Target, 8-oxo-dGTP diphosphatase from a Spirochaetota bacterium (possibly one domain of it): MERRSVAGIVVCKEKVLIGKRKPGGPIGLLWEFPGGKVEDGESDAEALHREFLEEFDVEVKPLCPLGSSKFQSSSGERILTAWLVAVKEGAEFVLKEHSRIAWVLPQDLGEVDLADSDKKLLPILLQSLQKALGQSCVFS

Starting binder, a nanobody: QVQLQESGGGLVQAGGSLRLSCAASGNTFGIDEMGWYRQAPGKEREFVAGILNGKLYYADSVKGRFTISRDNAKNTVYLQMNSLKPEDTAVYYCAASVEDETRGYWGQGTQVTVSS

In silico complex, binder last:
């Protein structure tokens, strides 16, 4: 069975959302694009919707995949797929599993201490995000 | 700017112990978290242990065997590693984060090799 994870790429006012998990998890001090494992019977889009609700109390609408990379987790090799997502209008991020969030310009993402799996997405994201920068980051 | 320097790595037999040290220097006022990560060949970095706001955190794989501590007077964090296993073999990195920054600060790493 293919082991899959998803990352939600939220772009608002030309900045990308990143999150820093509370300590004790496998990425520790590192930043990530928020997301998580795809559960059995779940699509990527369903997983993103569930993960943002669990992690932030925010409803998101996954719009399109941006690219994938492979990474090694504690349970073996996994595929991480990045999706462009819009957030529900009026959303306020409640940090249920993160200690911090930040909004970062795409050109500054290389300076962020990203988890290794998320770093692998950067070349794909930097290419793909130019097409997305004019899109609304919210839905009604 | 924060500089981190690790020491205390080496070769040890399974069941043995090592103590790693990490000294922080430079502009250390803003440090809110310090900790230890490790990376085995072909693997991603994984968290080992950390201190955030005085609270101690451990990866499940090291709980009960490793102890993190801090000497505030020396700006130094220690990792006492007991009951070492071959699976603990890795380069161990000290890391720190500064409040309100997304950049992390990392040492150069110290090799720990556990032979069976």
């Amino acid at each position: 069975m293919e082991r899959r994870s998803v990352a939600g790429i939220v772009v608002c006012k030309e900045k990308v959302l990143i999150g820093k998990r509370k300590p004790g998890g496998p990425i520790g001090l590192l930043w990530e694009f928020p997301g998580g494992k795809v559960e059995d019977g779940e699509s990527d889009a369903e997983a993103l919707h569930r993960e943002f609700l669990e992690e932030f109390d925010v409803e998101v609408k996954p719009l399109c995949p941006l690219g994938s990379s492979k990474f090694q987790s504690s349970s073996g090799e996994r595929i991480l797929t990045a999706w462009l997502v819009a957030v529900k209008e009026g959303a306020e991020f409640v940090l249920k599993e993160h200690s911090r969030i930040a909004w970062v310009l795409p050109q500054d993402l290389g300076e962020v201490d990203l988890a290794d799996s998320d770093k692998k997405l950067l070349p794909i994201l930097l290419q793909s995000l130019q097409k997305a920068l004019g899109q609304s980051c919210v839905f009604s | 700017q924060v500089q981190l320097q690790e020491s205390g790595g080496g070769l040890v037999q399974a069941g043995g112990s090592l103590r790693l040290s990490c000294a922080a220097s430079g502009n250390t006022f803003g440090i809110d978290e310090m900790g230890w990560y490790r990376q085995a060949p072909g693997k991603e970095r994984e968290f080992v242990a950390g201190i955030l706001n005085g609270k101690l955190y451990y990866a499940d794989s090291v709980k009960g065997r490793f102890t993190i501590s801090r000497d505030n007077a020396k700006n130094t964090v220690y990792l006492q590693m007991n009951s070492l296993k071959p699976e603990d073999t890795a380069v161990y990195y000290c890391a720190a984060s500064v409040e309100d920054e997304t950049r992390g600060y990392w040492g150069q790493g110290t090799q720990v090799t556990v032979s069976s």

Both the structures and the effects described here were computed, the effects by comparing modelled interfaces from structure prediction; nothing was measured.

## Candidate 1: p.Lys55Ile

The substitution p.Lys55Ile, in CDR2 of the starting binder, was predicted to be strongly damaging, so the starting design remained the incumbent. Lys55 had made no steady contact with the target, and with Ile55 the model no longer settled on a placement for the binder. The contacts therefore do not explain the size of the loss.

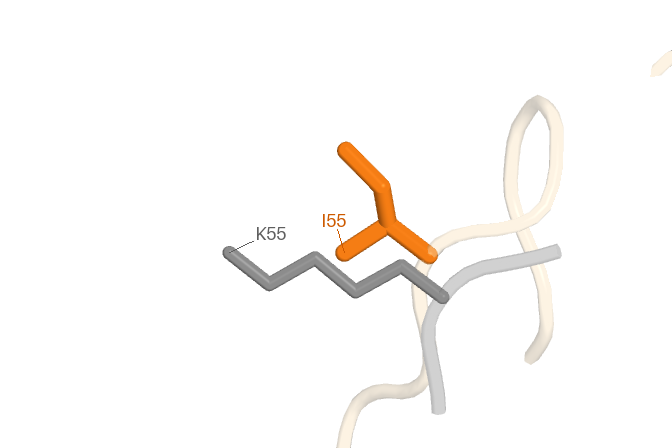
Close-up of p.Lys55Ile, old side chain in gray and new one in orange; no target residue, which would be blue, is close enough to be drawn. Dashes in these pictures mark polar contacts in a single prediction; the text counts only contacts that most of the models share.

## Candidate 2: p.Glu33Gly

With p.Glu33Gly in CDR1, predicted binding was improved, and Gly33 was carried forward in a new incumbent. Glu33 had formed a salt bridge with target Lys20 and packed against target Leu29; Gly33 kept no steady contact. Losing an attraction between opposite charges would normally be expected to hurt, so the listed contacts do not account for this gain.

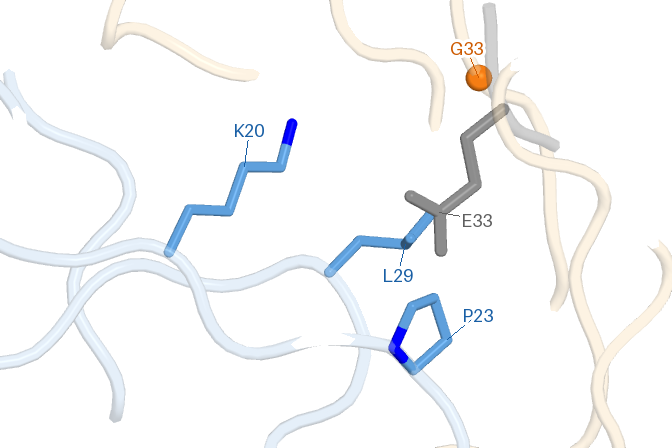
Close-up of p.Glu33Gly, with target residues Lys20, Pro23 and Leu29.

## Candidate 3: p.Glu99Gln + p.Gly104Arg

This CDR3 pair, p.Glu99Gln + p.Gly104Arg, markedly underperformed the incumbent in silico and was dropped. Binder Glu99 had lightly touched target Arg100, and binder Gly104 had grazed target Asp113. The model gave the changed binder no reliable placement. One possible reason is size: arginine puts a long side chain where glycine had none. The pair does not show which substitution mattered more.

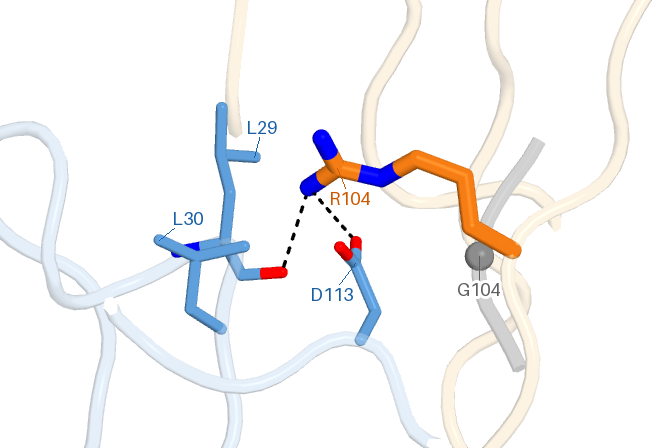
Close-up of p.Gly104Arg, with target residues Leu29, Leu30 and Asp113.

## Candidate 4: p.Tyr57Lys + p.Gly104His

For p.Tyr57Lys + p.Gly104His, predicted binding was markedly reduced, and the incumbent stood. Tyr57, in CDR2, had packed against target Pro23, while Gly104 sat lightly against target Asp113. Neither new residue could be assigned trustworthy contacts. Histidine is again much bulkier than glycine, which may have contributed, but lysine also replaced an aromatic ring beside a proline, and the two effects cannot be separated.

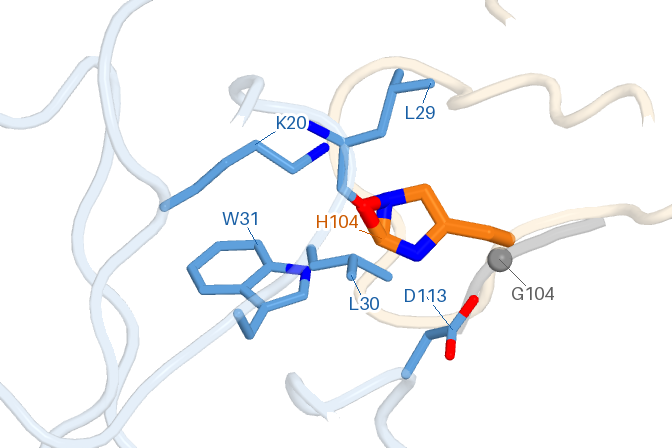
Close-up of p.Gly104His, with target residues Lys20, Leu29, Leu30, Trp31 and Asp113.

## Candidate 5: p.Ser97Gly + p.Thr102Asn

The CDR3 pair p.Ser97Gly + p.Thr102Asn was predicted to be highly damaging and was not kept. In the incumbent, Ser97 hydrogen-bonded to target Lys20. Thr102 packed against target Ile18, Trp31 and Val112, and its backbone hydrogen-bonded with that of target Asp113. The changed binder had no dependable modelled position. Asparagine is more polar than threonine and may suit those hydrophobic neighbors less well, though the loss of Ser97 could also have contributed.

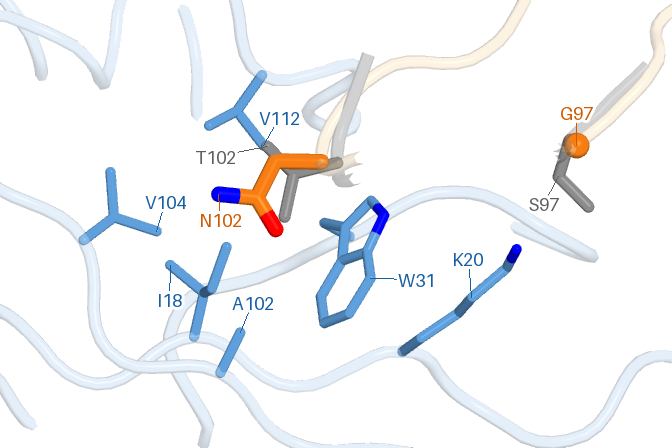
Close-up of p.Ser97Gly + p.Thr102Asn, the variant laid onto the earlier design's pose, with target residues Ile18, Lys20, Trp31, Ala102, Val104 and Val112.

## Candidate 6: p.Lys55Ile

Retested in the incumbent carrying Gly33, p.Lys55Ile gave reduced predicted binding, a plain loss rather than the large one seen in the starting design. The incumbent was unchanged. This time the binder kept a modelled position, yet neither Lys55 nor Ile55 made steady contact with the target. The contacts again offer no explanation.

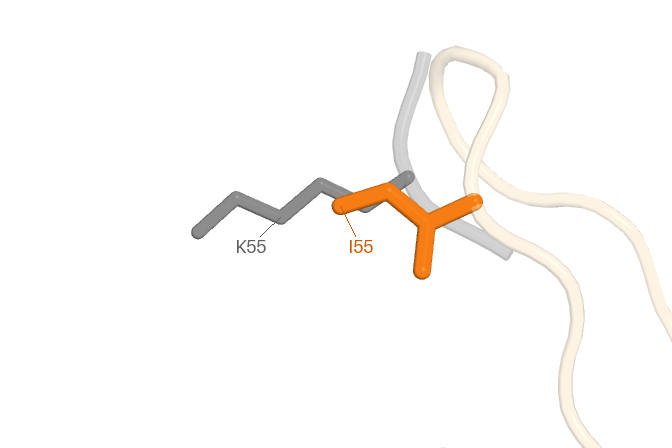
Close-up of p.Lys55Ile in the later incumbent; no target residue is close enough to be drawn.

## Candidate 7: p.Tyr58Val + p.Thr102Ser

The combination p.Tyr58Val + p.Thr102Ser fell far below the incumbent in silico and was set aside. Tyr58, in CDR2, had only brushed target Gly24, whereas Thr102 made the hydrophobic and backbone contacts described above. No reliable placement remained for the changed binder. Serine lacks threonine's methyl group, so weaker packing at position 102 is a plausible contributor, but the valine at position 58 was not tested separately.

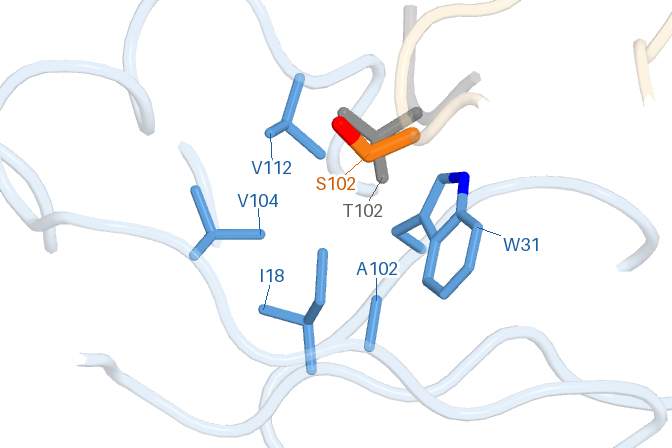
Close-up of p.Thr102Ser, with target residues Ile18, Trp31, Ala102, Val104 and Val112.

## Candidate 8: p.Arg103Lys + p.Gly104Ser

With p.Arg103Lys + p.Gly104Ser in CDR3, predicted binding was markedly reduced, leaving the incumbent in place. Arg103 had lightly touched target Glu111 and Asp113, and Gly104 had also grazed Asp113. The model lost confidence in where the binder sat. Since lysine preserves the positive charge, charge loss cannot be the cause; the added side chain at position 104 is one possibility.

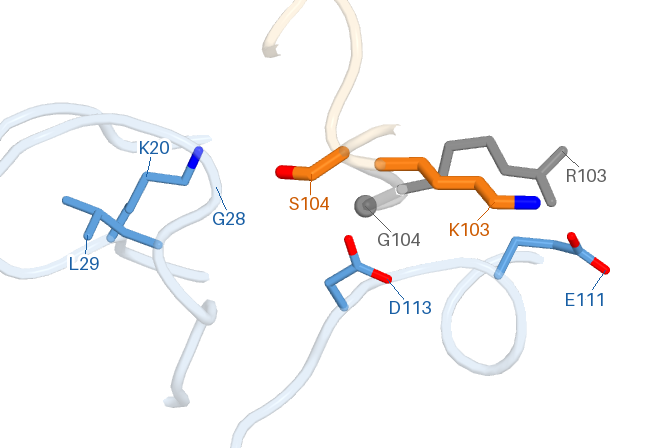
Close-up of p.Arg103Lys + p.Gly104Ser, with target residues Lys20, Gly28, Leu29, Glu111 and Asp113.

## Candidate 9: p.Thr102Ile

Tested alone, p.Thr102Ile was predicted to be damaging, though not severely, and Thr102 was retained. Ile102 still packed against target Trp31 and Val112, but steady packing on Ile18 disappeared. The backbone hydrogen bond with Asp113 gave way to one from the binder's backbone to Trp31, and Ser97 lost its hydrogen bond to Lys20. Isoleucine's greater bulk may have disturbed a close fit that threonine allowed.

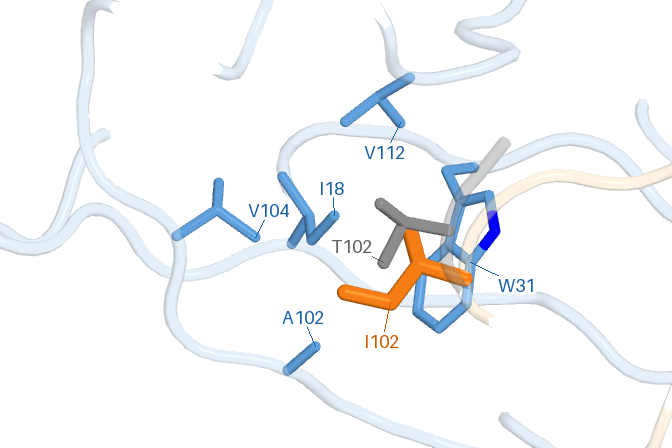
Close-up of p.Thr102Ile, with target residues Ile18, Trp31, Ala102, Val104 and Val112.

## Candidate 10: p.Tyr57Lys + p.Glu101Ser

The pair p.Tyr57Lys + p.Glu101Ser underperformed the incumbent in silico and was not adopted. Tyr57's packing on target Pro23 was replaced by Lys57 packing on target Gly24. In CDR3, Glu101 had made slight contact with target Trp31; Ser101 lightly touched both Trp31 and Arg100. Exchanging an aromatic residue for a charged one beside Pro23 may have weakened the contact, but the serine's share is unknown.

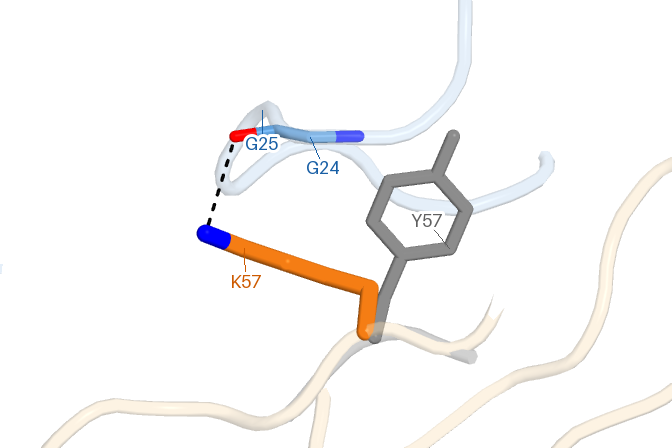
Close-up of p.Tyr57Lys, the old binder laid onto the new pose, with target residues Gly24 and Gly25.

## Candidate 11: p.Arg103Leu + p.Gly104Ser

The substitutions p.Arg103Leu + p.Gly104Ser were together predicted to be strongly damaging, and the incumbent survived. The starting contacts were again light: Arg103 with target Glu111 and Asp113, Gly104 with Asp113. The changed binder had no confident position. Leucine removes a positive charge near two acidic residues, which may have hurt, yet the lysine version with the same Ser104 had also failed to improve the prediction.

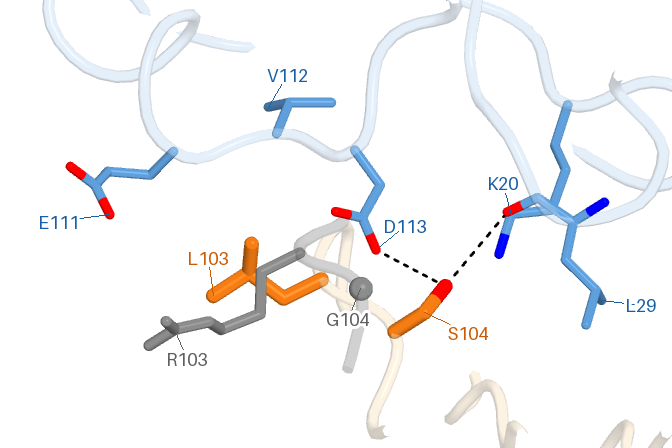
Close-up of p.Arg103Leu + p.Gly104Ser, with target residues Lys20, Leu29, Glu111, Val112 and Asp113.

## Candidate 12: p.Tyr57Arg + p.Glu99Asp

For p.Tyr57Arg + p.Glu99Asp, predicted binding was again markedly reduced, and neither substitution was kept. Tyr57 had packed on target Pro23, and Glu99 had lightly touched target Arg100. The model could not place the new version reliably. Aspartate keeps the negative charge, so the charged arginine replacing an aromatic ring is the more obvious suspect, but the pair leaves this unresolved.

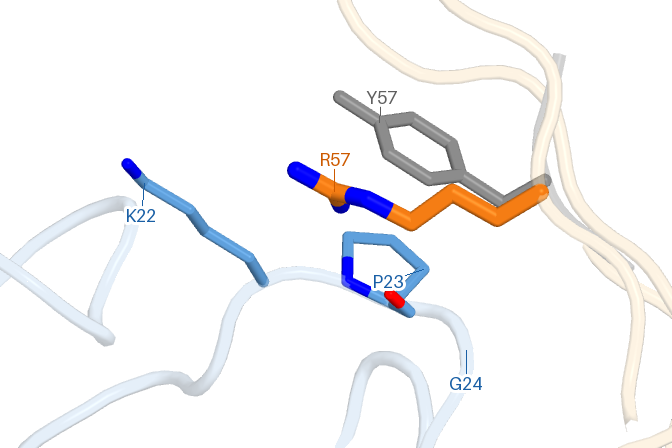
Close-up of p.Tyr57Arg, the variant laid onto the earlier design's pose, with target residues Lys22, Pro23 and Gly24.

## Candidate 13: p.Tyr57Ile + p.Glu99Ile

The pair p.Tyr57Ile + p.Glu99Ile outperformed the incumbent in silico, and both isoleucines were carried forward alongside Gly33. Ile57 packed on target Pro23 and Gly24, whereas Tyr57 had packed on Pro23 alone. Ile99 still only grazed target Arg100, and framework Arg45 gained packing on target Asp116. A compact hydrophobic side chain plausibly suits the surface near Pro23, although the credit cannot be divided between the two substitutions.

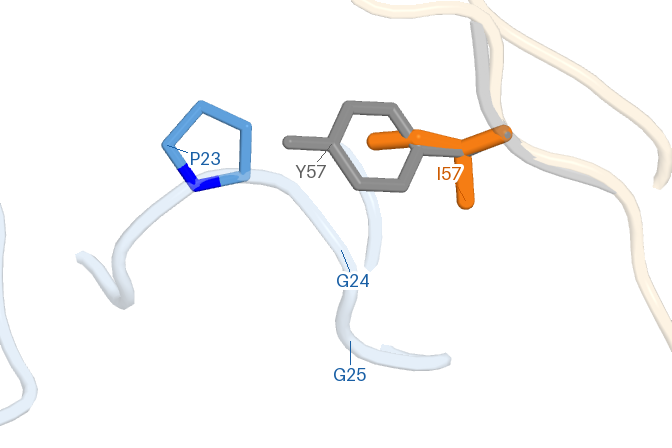
Close-up of p.Tyr57Ile, the old binder laid onto the new pose, with target residues Pro23, Gly24 and Gly25.

## Candidate 14: p.Gly33Glu + p.Asn53Gly

With p.Gly33Glu + p.Asn53Gly, predicted binding was improved, and both entered the incumbent, returning position 33 to its original glutamate. Glu33 regained its salt bridge with target Lys20 and its packing on Leu29. Gly53, in CDR2, lightly touched target Pro23, where Asn53 had made no steady contact. Leu52 gained packing on Gly28, while Ser97 lost its hydrogen bond to Lys20. The restored charge pairing may have helped, but Gly33 had earlier been favored in another background, and Gly53 was not tested alone.

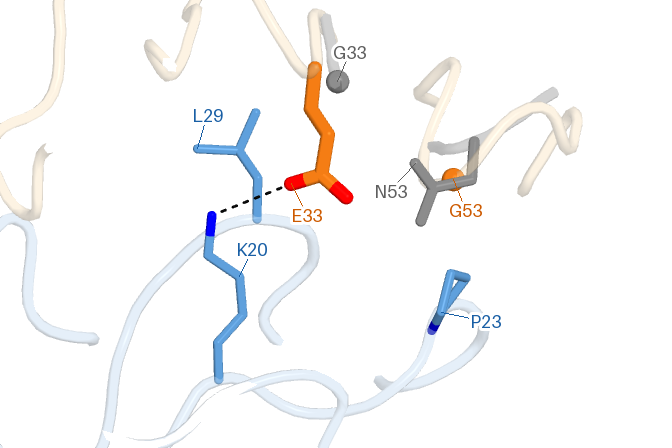
Close-up of p.Gly33Glu + p.Asn53Gly, with target residues Lys20, Pro23 and Leu29.

## Candidate 15: p.Arg103Tyr + p.Gly104Tyr

The double substitution p.Arg103Tyr + p.Gly104Tyr was predicted to be highly damaging, so Arg103 and Gly104 stayed. Their light contacts with target Glu111 and Asp113 were replaced by no reliably modelled arrangement. Two large aromatic rings may be too bulky for this part of CDR3, though their separate effects are unknown.

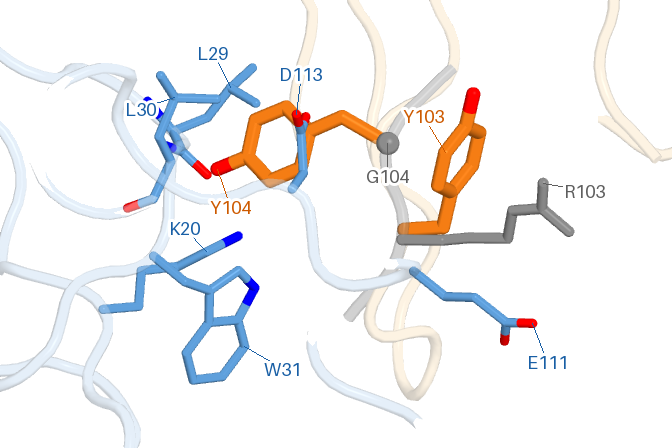
Close-up of p.Arg103Tyr + p.Gly104Tyr, the variant laid onto the earlier design's pose, with target residues Lys20, Leu29, Leu30, Trp31, Glu111 and Asp113.

## Candidate 16: p.Glu33Asp + p.Leu52Ala

The pair p.Glu33Asp + p.Leu52Ala gave reduced predicted binding and was rejected. Asp33 kept both the salt bridge with target Lys20 and the packing on Leu29. Ala52 kept only Pro23, where Leu52 had also packed on Gly28 and Leu29. Framework contacts from Tyr37 to Ile27, Glu44 to Phe71 and Arg45 to Asp116 were also lost. Alanine's smaller side chain offers a likely, though not isolated, reason.

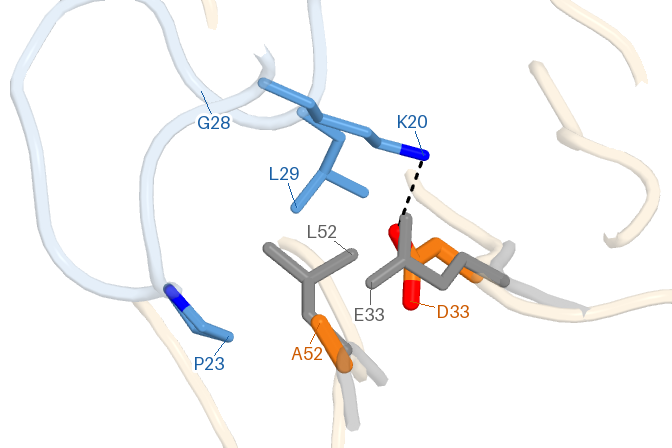
Close-up of p.Glu33Asp + p.Leu52Ala, with target residues Lys20, Pro23, Gly28 and Leu29.

## Candidate 17: p.Leu52Tyr + p.Ile57Phe

The CDR2 pair p.Leu52Tyr + p.Ile57Phe markedly underperformed in silico, and the incumbent was retained. Tyr52 packed only on target Pro23, losing Leu52's contacts with Gly28 and Leu29. Phe57 kept Ile57's packing on Pro23 and Gly24, and Glu44 gained packing on Asp116. The larger, more polar tyrosine may have fitted less well than leucine, but phenylalanine's contribution remains open.

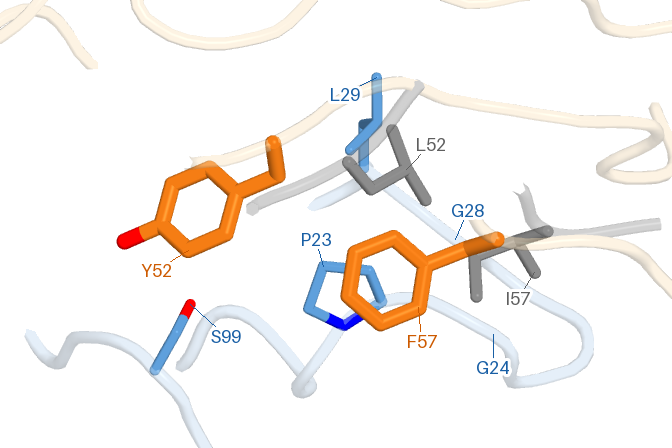
Close-up of p.Leu52Tyr + p.Ile57Phe, with target residues Pro23, Gly24, Gly28, Leu29 and Ser99.

## The best design and what this target wants

The overall best was candidate 14, predicted to be far better than the starting design, from which it differed by p.Asn53Gly + p.Tyr57Ile + p.Glu99Ile.

Final binder: QVQLQESGGGLVQAGGSLRLSCAASGNTFGIDEMGWYRQAPGKEREFVAGILGGKLIYADSVKGRFTISRDNAKNTVYLQMNSLKPEDTAVYYCAASVIDETRGYWGQGTQVTVSS

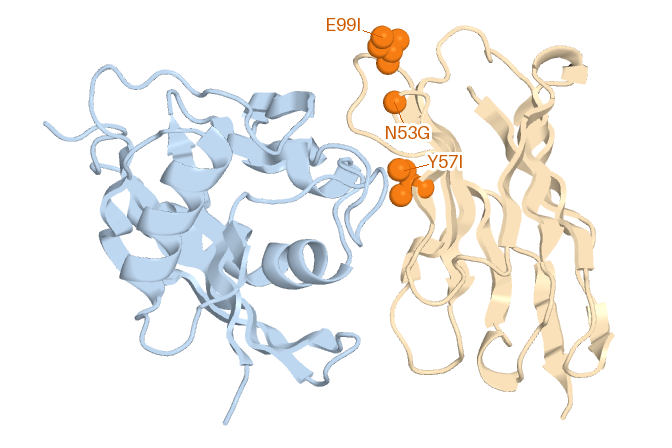
The whole final complex, target in pale blue and binder in pale orange, with the side chains that differ from the start as orange spheres.

The predictions favor hydrophobic side chains in CDR2: leucine at position 52, reaching target Pro23, Gly28 and Leu29, and isoleucine at 57, against Pro23 and Gly24. Lysine and arginine at 57 appeared only in losing pairs, as did alanine and tyrosine at 52. In CDR3, Thr102 is best kept: isoleucine alone was damaging, and asparagine and serine failed in pairs. It offers modest size, packing on Trp31 and Val112, and a backbone link to Asp113.

An acidic residue at 33 can pair with Lys20, but its value depended on background. Isoleucine at 99 and glycine at 53 came with gains, without being isolated. In the framework, Glu44 pairs with Lys120, Arg45 with Asp116, and Trp106 contacts Asp113; these were never varied, so keeping them is the cautious choice.

The predictions advise against replacing Lys55 with isoleucine, which lost in two backgrounds for no visible reason. They also advise against adding side chains at Gly104 or replacing Arg103: every such candidate lost heavily, though always in combination.